The starting design is a 125-residue nanobody (VHH) set against a bacterial DUF2442 domain-containing protein. All structures and outcomes here are in silico predictions, based on how a model rates the interface, and none is measured.

Target sequence: MLEIKSATYIKDYQIELLFNNGEKKIVDLKNSLQGQIFLPLKDRAVFQSFKIKFNTIEWDNGADFAPEYLYELST

Starting nanobody: QVQLVESGGGVVQPGRSLRLSCAASGSTSSVVIMGWYRQAPGKQRELVASILSLSGRTNYADSVKGRFTISRDNSKNTMYLQMNSLKPEDTAVYYCYAKDLITRRADFPGNKEYWGQGTQVTVSS

The two are predicted to dock like this:
């Protein structure tokens, strides 16, 4: 199963992700911050506060993204 | 919103092949992942194979690696499972599934799972 091993903030809403298959990819989450739980993440300072929890990126308010979604969205 | 219909199951002898099909209809553009689960009598449902919608990245259970191949025909909105070198332990009901998967949060209304009704595969001599 896909897992996020590490994540590095790039700029704006872009994050570089290291997947458990060894691939490094960049995701742009600009258009993914829709829905009540994601709205606070539009603040760039809040967006940058993600951590790796449960093998994916997660924010303190409980927002996360599925690794499969991140993989399909990233380049 | 998404409807899945499996076909291709049956009774075969060990060592033979079957090809399962899963036709998808409805609002499929948001589906991130499709695949197959199976459930043998008295056992929990287990993942067999999956495929991502855009990249085509596949994942297989260890028990089927090298014998089973998952594929998609985007023009027919149909997914396939080619099952070669079948063994009696492959006997199960096979379910096609699809997921609109954005977050792992169970309470996110955009995350939806869709399942077919299943097709029986029986491998016996």
């Amino acid at each position: 199963m896909l897992e996020i091993k590490s994540a590095t903030y790039i700029k704006d809403y872009q994050i570089e992700l290291l997947f458990n298959n060894g691939e490094k990819k960049i995701v742009d989450l600009k258009n993914s911050l829709q829905g009540q739980i994601f709205l606070p993440l539009k603040d760039r300072a809040v967006f940058q506060s993600f951590k790796i929890k449960f093998n994916t990126i997660e924010w303190d308010n409980g927002a996360d993204f599925a690794p499969e979604y991140l993989y399909e969205l990233s380049t | 919103q998404v409807q899945l219909v499996e076909s291709g199951g049956g009774v075969v002898q060990p060592g033979r092949s079957l090809r399962l099909s899963c036709a998808a209809s409805g609002s499929t553009s948001s589906v991130v992942i499709m695949g197959w689960y199976r459930q043998a009598p008295g056992k929990q449902r287990e993942l067999v194979a999956s495929i991502l919608s855009l990249s085509g990245r596949t994942n297989y259970a260890d028990s089927v690696k090298g014998r089973f191949t998952i594929s998609r025909d985007n023009s027919k909105n149909t997914m396939y499972l080619q099952m070669n070198s079948l063994k009696p332990e492959d006997t199960a009901v096979y379910y096609c599934y699809a997921k609109d998967l954005i977050t792992r949060r169970a309470d996110f209304p955009g995350n939806k799972e869709y399942w077919g009704q299943g097709t029986q595969v029986t491998v016996s001599s």

Residues are numbered sequentially along each chain, not by an antibody scheme. The nanobody's CDR2 lies along the target helix carrying Glu68, Tyr71 and Glu72, while Val32 of CDR1 rests against the target's Glu68 and Tyr69. CDR3 follows the target's Gly62 to Pro67 stretch and also reaches its Ile37, Phe38 and Phe54.

## Variant 1: L54R

L54R, in CDR2, gives a better predicted binder than the starting design. Leu54 holds the target's Glu72 only through a main-chain hydrogen bond. Arg54 keeps that bond, lies against Glu72 and hydrogen-bonds to its backbone, so a long side chain with a donor tip seems to suit this acidic spot. Arg54 is carried forward.

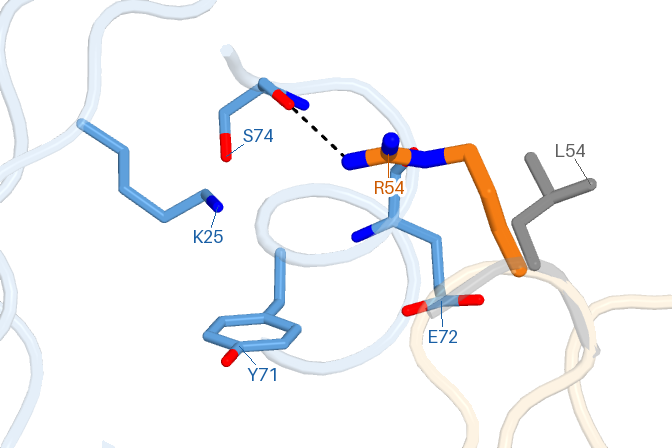
L54R near the target's Tyr71 and Glu72, with the old side chain in gray, the new one in orange and target residues in blue. The close-ups each come from a single predicted structure, whose polar contacts are dashed; the text follows the consensus of the predictions, so the two can differ.

## Variant 2: R54S

With R54S, the variant scores below the best design so far. The model no longer places the nanobody with confidence. Serine is probably too short to replace the contacts that the arginine side chain makes with the target's Glu72.

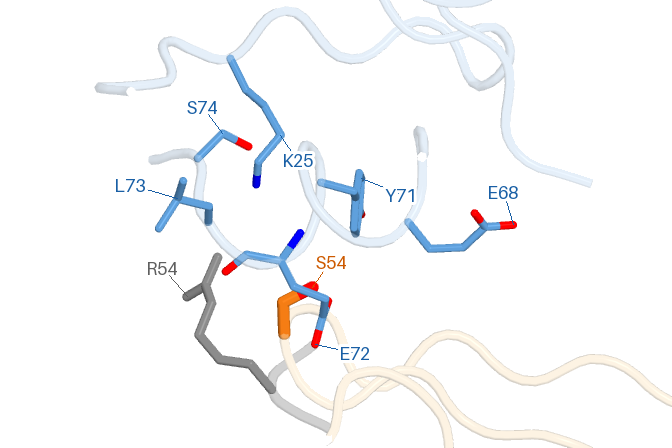
R54S laid onto the earlier design's pose, near the target's Tyr71, Glu72 and Leu73.

## Variant 3: R104Y

The CDR3 substitution R104Y makes a far poorer predicted binder. Arg104 lies over the target's Ala66 and Pro67, bonding to the Phe54 backbone with its side chain and to Asp64 with its main chain. No reliable pose emerges with tyrosine, whose rigid ring may be unable to reproduce arginine's reach to that backbone.

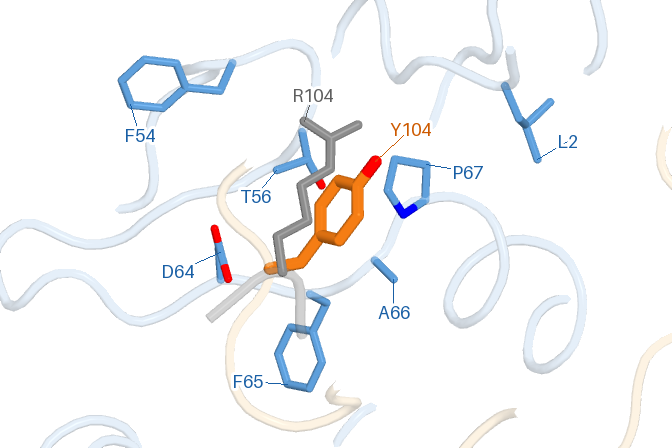
R104Y with the target's Phe54, Asp64, Ala66 and Pro67.

## Variant 4: R54T

R54T scores far below the best design so far, and its placement on the target is uncertain. Like serine, threonine is short, whereas arginine and the original leucine extend further. Length may therefore matter beside the target's Glu72, with a hydroxyl being no substitute.

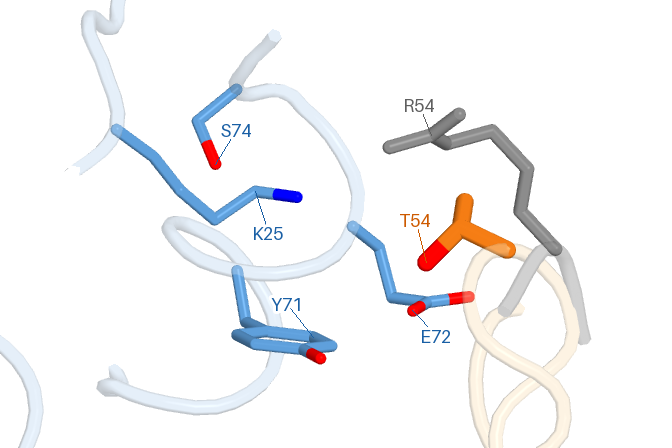
R54T laid onto the earlier design's pose, near the target's Tyr71 and Glu72.

## Variant 5: T103E

T103E, in CDR3, yields a much poorer predicted binder. Thr103 hydrogen-bonds to both the side chain and the backbone of the target's Asp64. Glutamate removes the hydroxyl donor and brings a negative charge next to another, which plausibly explains why the model finds no dependable pose.

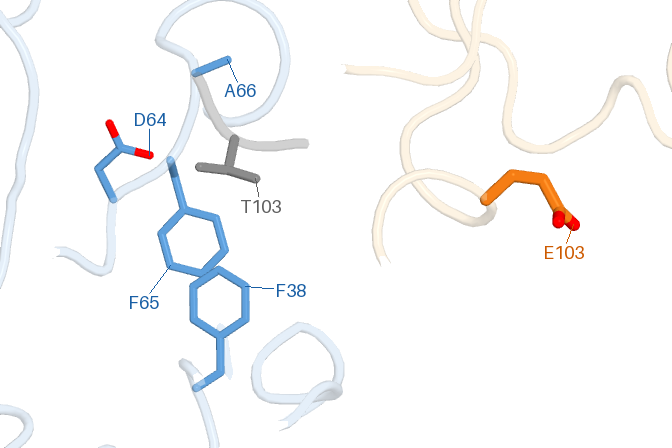
T103E laid onto the earlier design's pose, beside the target's Asp64, Phe65 and Ala66.

## Variant 6: I102L

The I102L variant scores far below the best design so far. Ile102 nestles against the target's Phe65 and Tyr69 while pairing backbone to backbone with Ala66. Leucine is just as hydrophobic, yet the pose becomes uncertain. Isoleucine's branch near the backbone may both fit these rings and favor the extended shape needed for pairing.

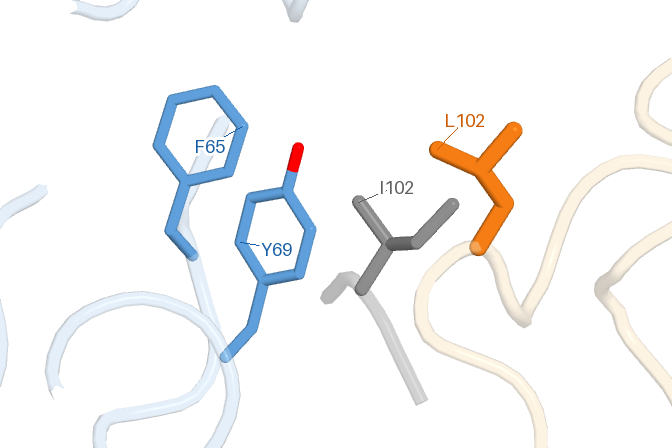
I102L laid onto the earlier design's pose, beside the target's Phe65 and Tyr69.

## Variant 7: S55I

S55I, in CDR2, is a far poorer predicted binder. Ser55 sits against the target's Tyr71 and bonds to Glu72 through both its hydroxyl and its main chain. Isoleucine lacks the hydroxyl and probably crowds the helix, and the model cannot settle on a pose.

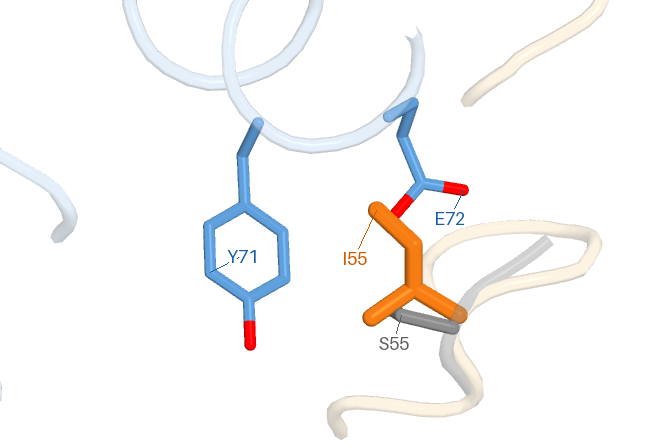
S55I laid onto the earlier design's pose, beside the target's Tyr71 and Glu72.

## Variant 8: L101R

Making L101R in CDR3 drops the variant far below the best design so far. Leu101 rests on the target's Ala66 and Glu68. Although arginine could in principle pair with that glutamate, no trustworthy pose results, suggesting that the site prefers a compact nonpolar side chain.

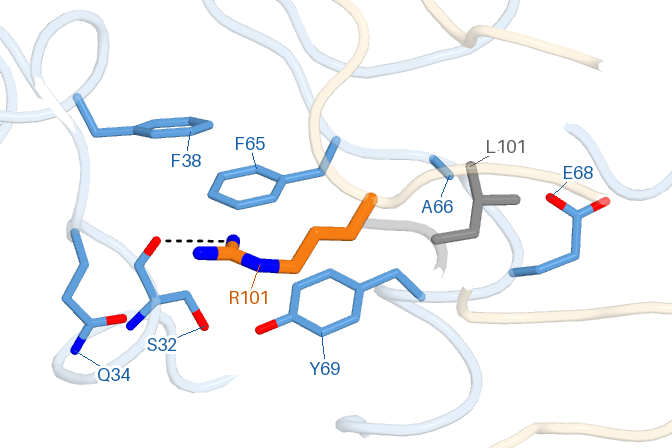
L101R among the target's Phe65, Ala66, Glu68 and Tyr69.

## Variant 9: R57Y

R57Y, in CDR2, scores above the best design so far. In that design Arg57 touches only the target's Leu2, whereas Tyr57 lies against both Leu2 and Tyr71. An aromatic ring likely covers this hydrophobic patch better than a flexible, charged chain. Tyr57 is carried forward alongside Arg54.

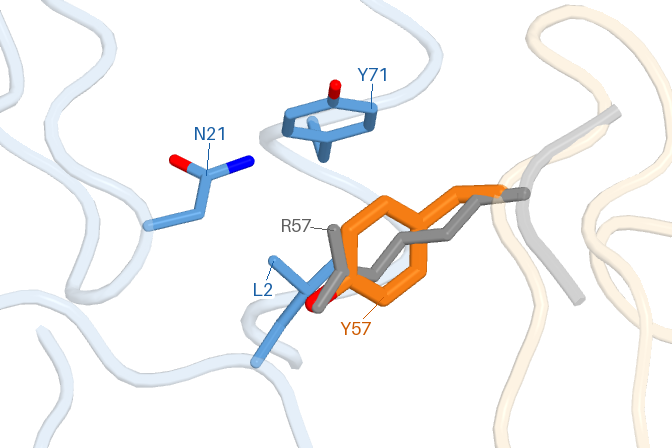
R57Y with the target's Leu2, Asn21 and Tyr71.

## Variant 10: Y57W

Y57W produces a poorer predicted binder than the tyrosine version. Trp57 keeps the contacts with the target's Leu2 and Tyr71 and extends to Asn21. The contacts alone do not explain the decline, though the larger ring may fit less comfortably.

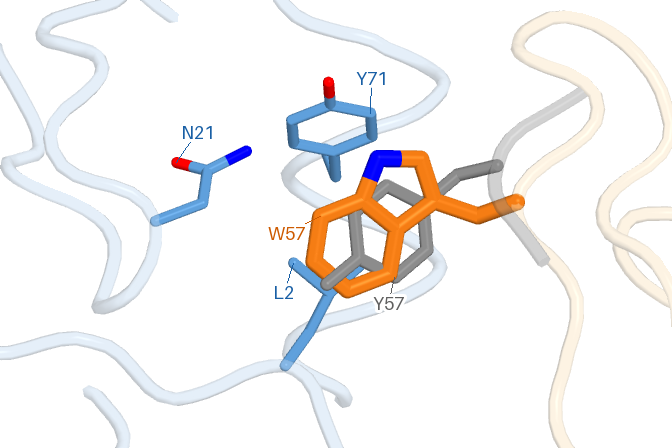
Y57W with the target's Leu2, Asn21 and Tyr71.

## Variant 11: L52W

With L52W in CDR2, the variant scores far below the best design so far. Leu52 is tucked against Glu68 and Glu72 on the target helix. Tryptophan leaves the pose unresolved, perhaps because its bulk holds the neighboring CDR2 residues away from Glu72.

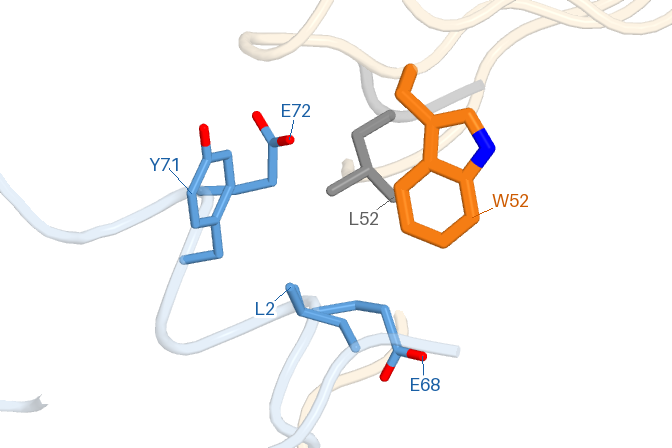
L52W near the target's Glu68, Tyr71 and Glu72.

## Variant 12: K99N

K99N, in CDR3, gives a better predicted binder. Neither Lys99 nor Asn99 touches the target consistently, so contacts do not account for the gain. An indirect effect on the loop's shape or charge is possible. Asn99 joins Arg54 and Tyr57 in the best design so far.

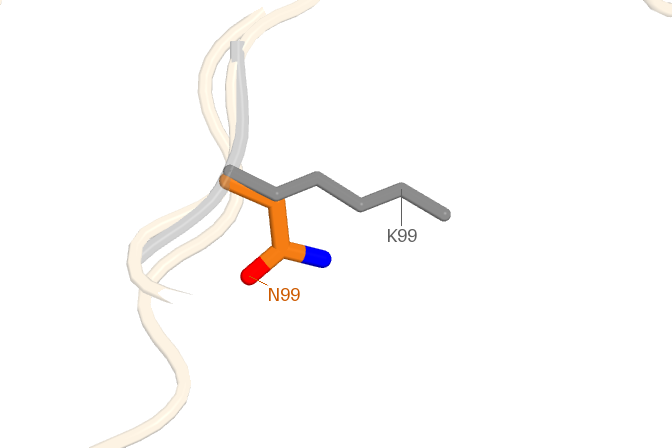
K99N, with no target residue close enough to be drawn.

## Variant 13: F108M

The CDR3 variant F108M is a much poorer predicted binder. Phe108 covers the target's Ile37 and Phe38, while Met108 reaches only Ile37. Elsewhere in the loop, Thr103 loses its bond to the target's Asp64 backbone, and Arg105 loses both its contact with Ile37 and its bond to the Gly62 backbone. The phenyl ring appears to brace this whole part of CDR3.

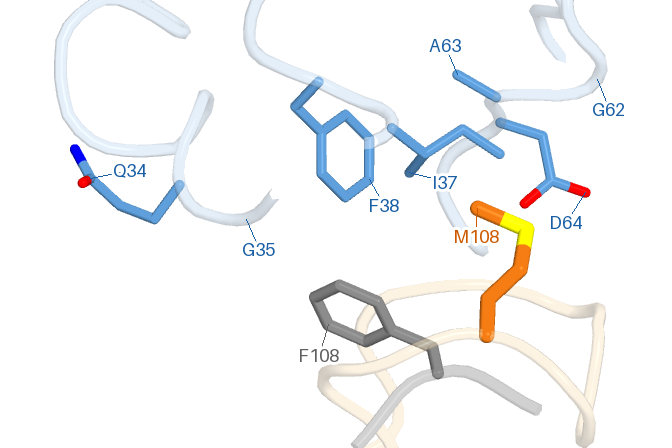
F108M with the target's Ile37, Phe38, Gly62 and Asp64.

## Variant 14: Y57D

Y57D scores below the best design so far. Asp57 gives up tyrosine's contact with the target's Leu2 and only grazes Tyr71. A short, charged side chain presumably leaves this hydrophobic patch uncovered.

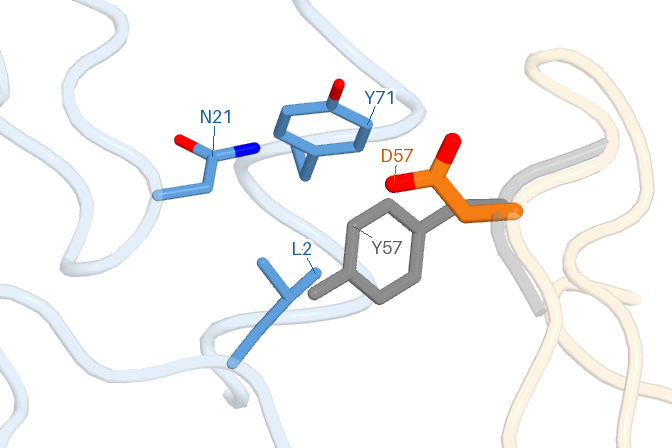
Y57D near the target's Leu2, Asn21 and Tyr71.

## Variant 15: N59T

N59T, in CDR2, scores about level with the best design so far. Asn59 rests against the target's Met1, which Thr59 merely brushes. Close contact with that terminal residue seems to contribute little, and Asn59 stays.

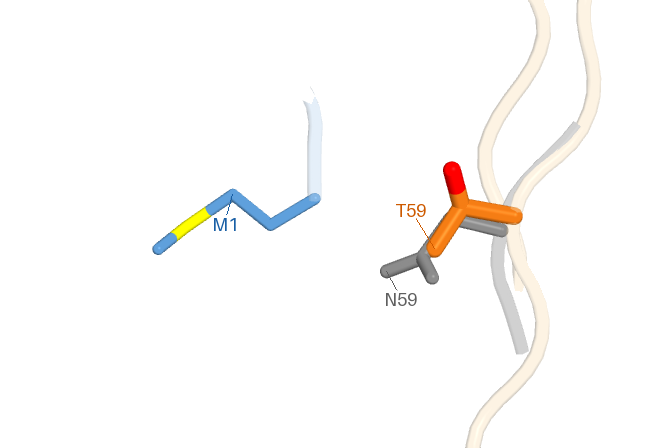
N59T beside the target's Met1.

## Variant 16: S53F

S53F leaves predicted binding essentially unchanged. Ser53 and Phe53 make the same main-chain hydrogen bond from CDR2 to the target's Glu72, and the ring adds no contact. This position apparently works through its backbone, and Ser53 is retained.

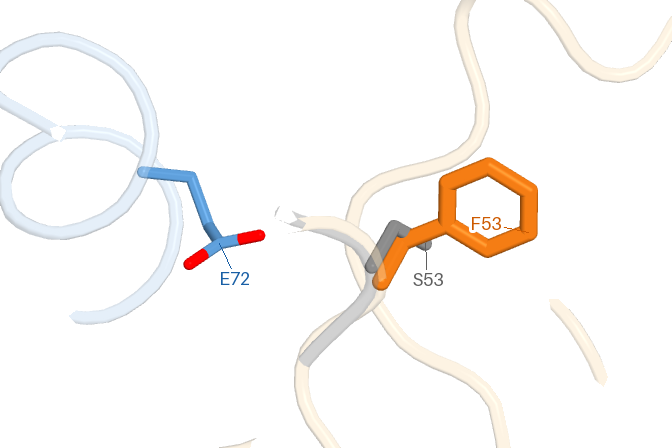
S53F beside the target's Glu72.

## Variant 17: N59I

N59I makes a poorer predicted binder. Ile59 touches the target's Met1 as asparagine does, and the nanobody's Leu52 gains contact with the target's Tyr71, so no lost contact explains the result. Since threonine is tolerated, the position may prefer a small polar side chain.

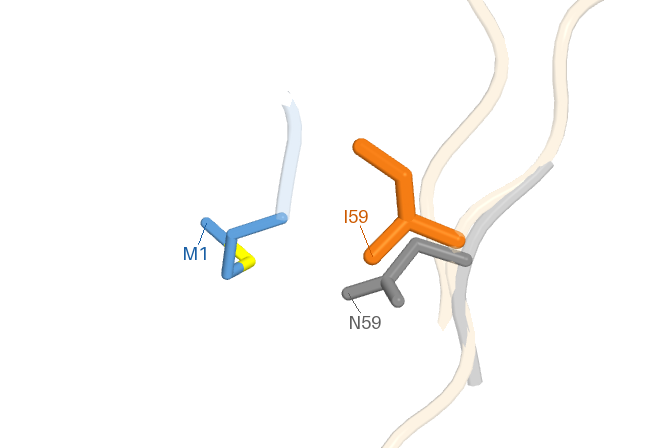
N59I beside the target's Met1.

## Variant 18: Y57T

The Y57T variant scores below the best design so far. Like aspartate, Thr57 misses the target's Leu2 and makes only glancing contact with Tyr71. Because threonine is neutral, insufficient reach is a likelier shared cause than charge.

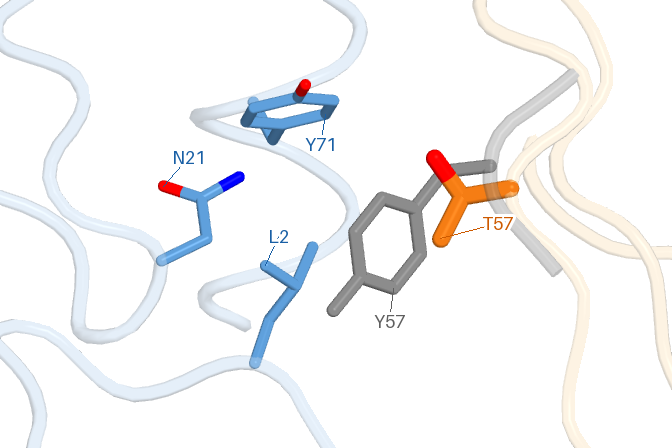
Y57T near the target's Leu2, Asn21 and Tyr71.

## Variant 19: R104W

R104W is a poorer predicted binder than the best design so far. Trp104 keeps the main-chain bond to the target's Asp64, still lies over Ala66 and Pro67, and adds packing against Phe54 and Thr56. However, it loses arginine's hydrogen bond to the Phe54 backbone. Both aromatics tried here fall short, suggesting that ring packing does not make up for that bond or for arginine's flexibility.

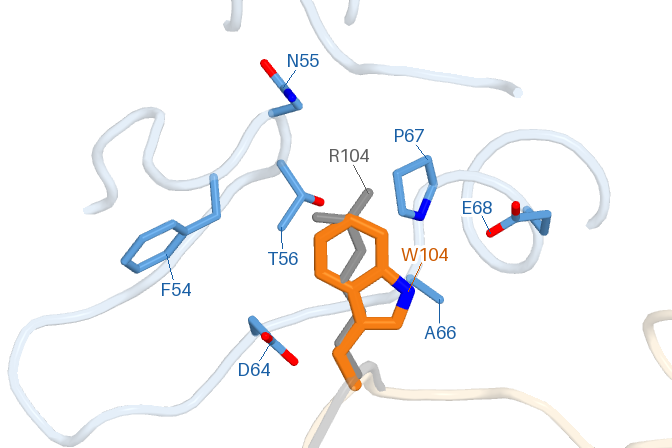
R104W with the target's Phe54, Thr56, Asp64, Ala66 and Pro67.

## The resulting design

The best design overall carries L54R, R57Y and K99N. It is a far better predicted binder than the starting design, and its interface is modelled with confidence. In this complex, Arg54 also lies against the target's Thr75 and hydrogen-bonds to its backbone.

Final nanobody: QVQLVESGGGVVQPGRSLRLSCAASGSTSSVVIMGWYRQAPGKQRELVASILSRSGYTNYADSVKGRFTISRDNSKNTMYLQMNSLKPEDTAVYYCYANDLITRRADFPGNKEYWGQGTQVTVSS

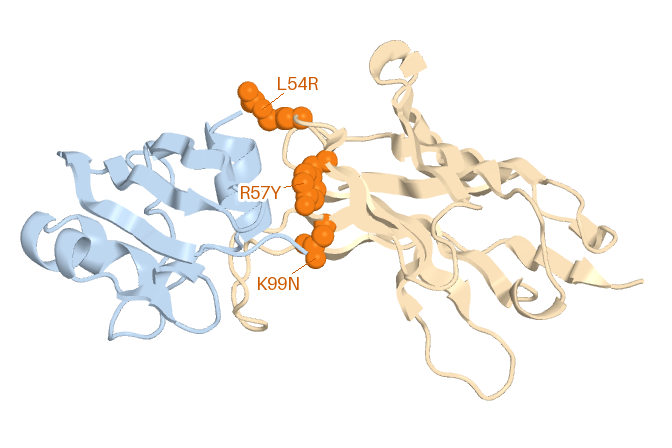
The whole final complex, with the target in pale blue, the nanobody in pale orange and the side chains that differ from the start as orange spheres.

## What this target wants from a binder

Along the target's Glu68 to Glu72 helix, the predictions favor a CDR2 that surrounds Glu72 with hydrogen bonds. That means a long donor, arginine, at position 54, a small hydroxyl at 55 and a moderately sized leucine at 52. Tyrosine at 57 covers the target's Leu2 and Tyr71, outscoring both shorter side chains and tryptophan. Position 53 accepts serine or phenylalanine, and 59 accepts asparagine or threonine.

In CDR3, the predictions favor keeping the close fit to the target's Asp64 to Tyr69 stretch: nonpolar Leu101, β-branched Ile102, the Thr103 hydroxyl for Asp64, and Arg104 reaching to the Phe54 backbone. The Phe108 ring against the target's Ile37 and Phe38 appears to support the contacts of Thr103 and Arg105. Asparagine is favored over lysine at 99, for reasons the contacts do not reveal.

The predictions argue against extra bulk at nanobody positions 52 and 55, short side chains at 54 and 57, isoleucine at 59, arginine at 101, an acid at 103 and aromatics at 104. Even conservative substitutions at 102 and 108 carry a large predicted cost.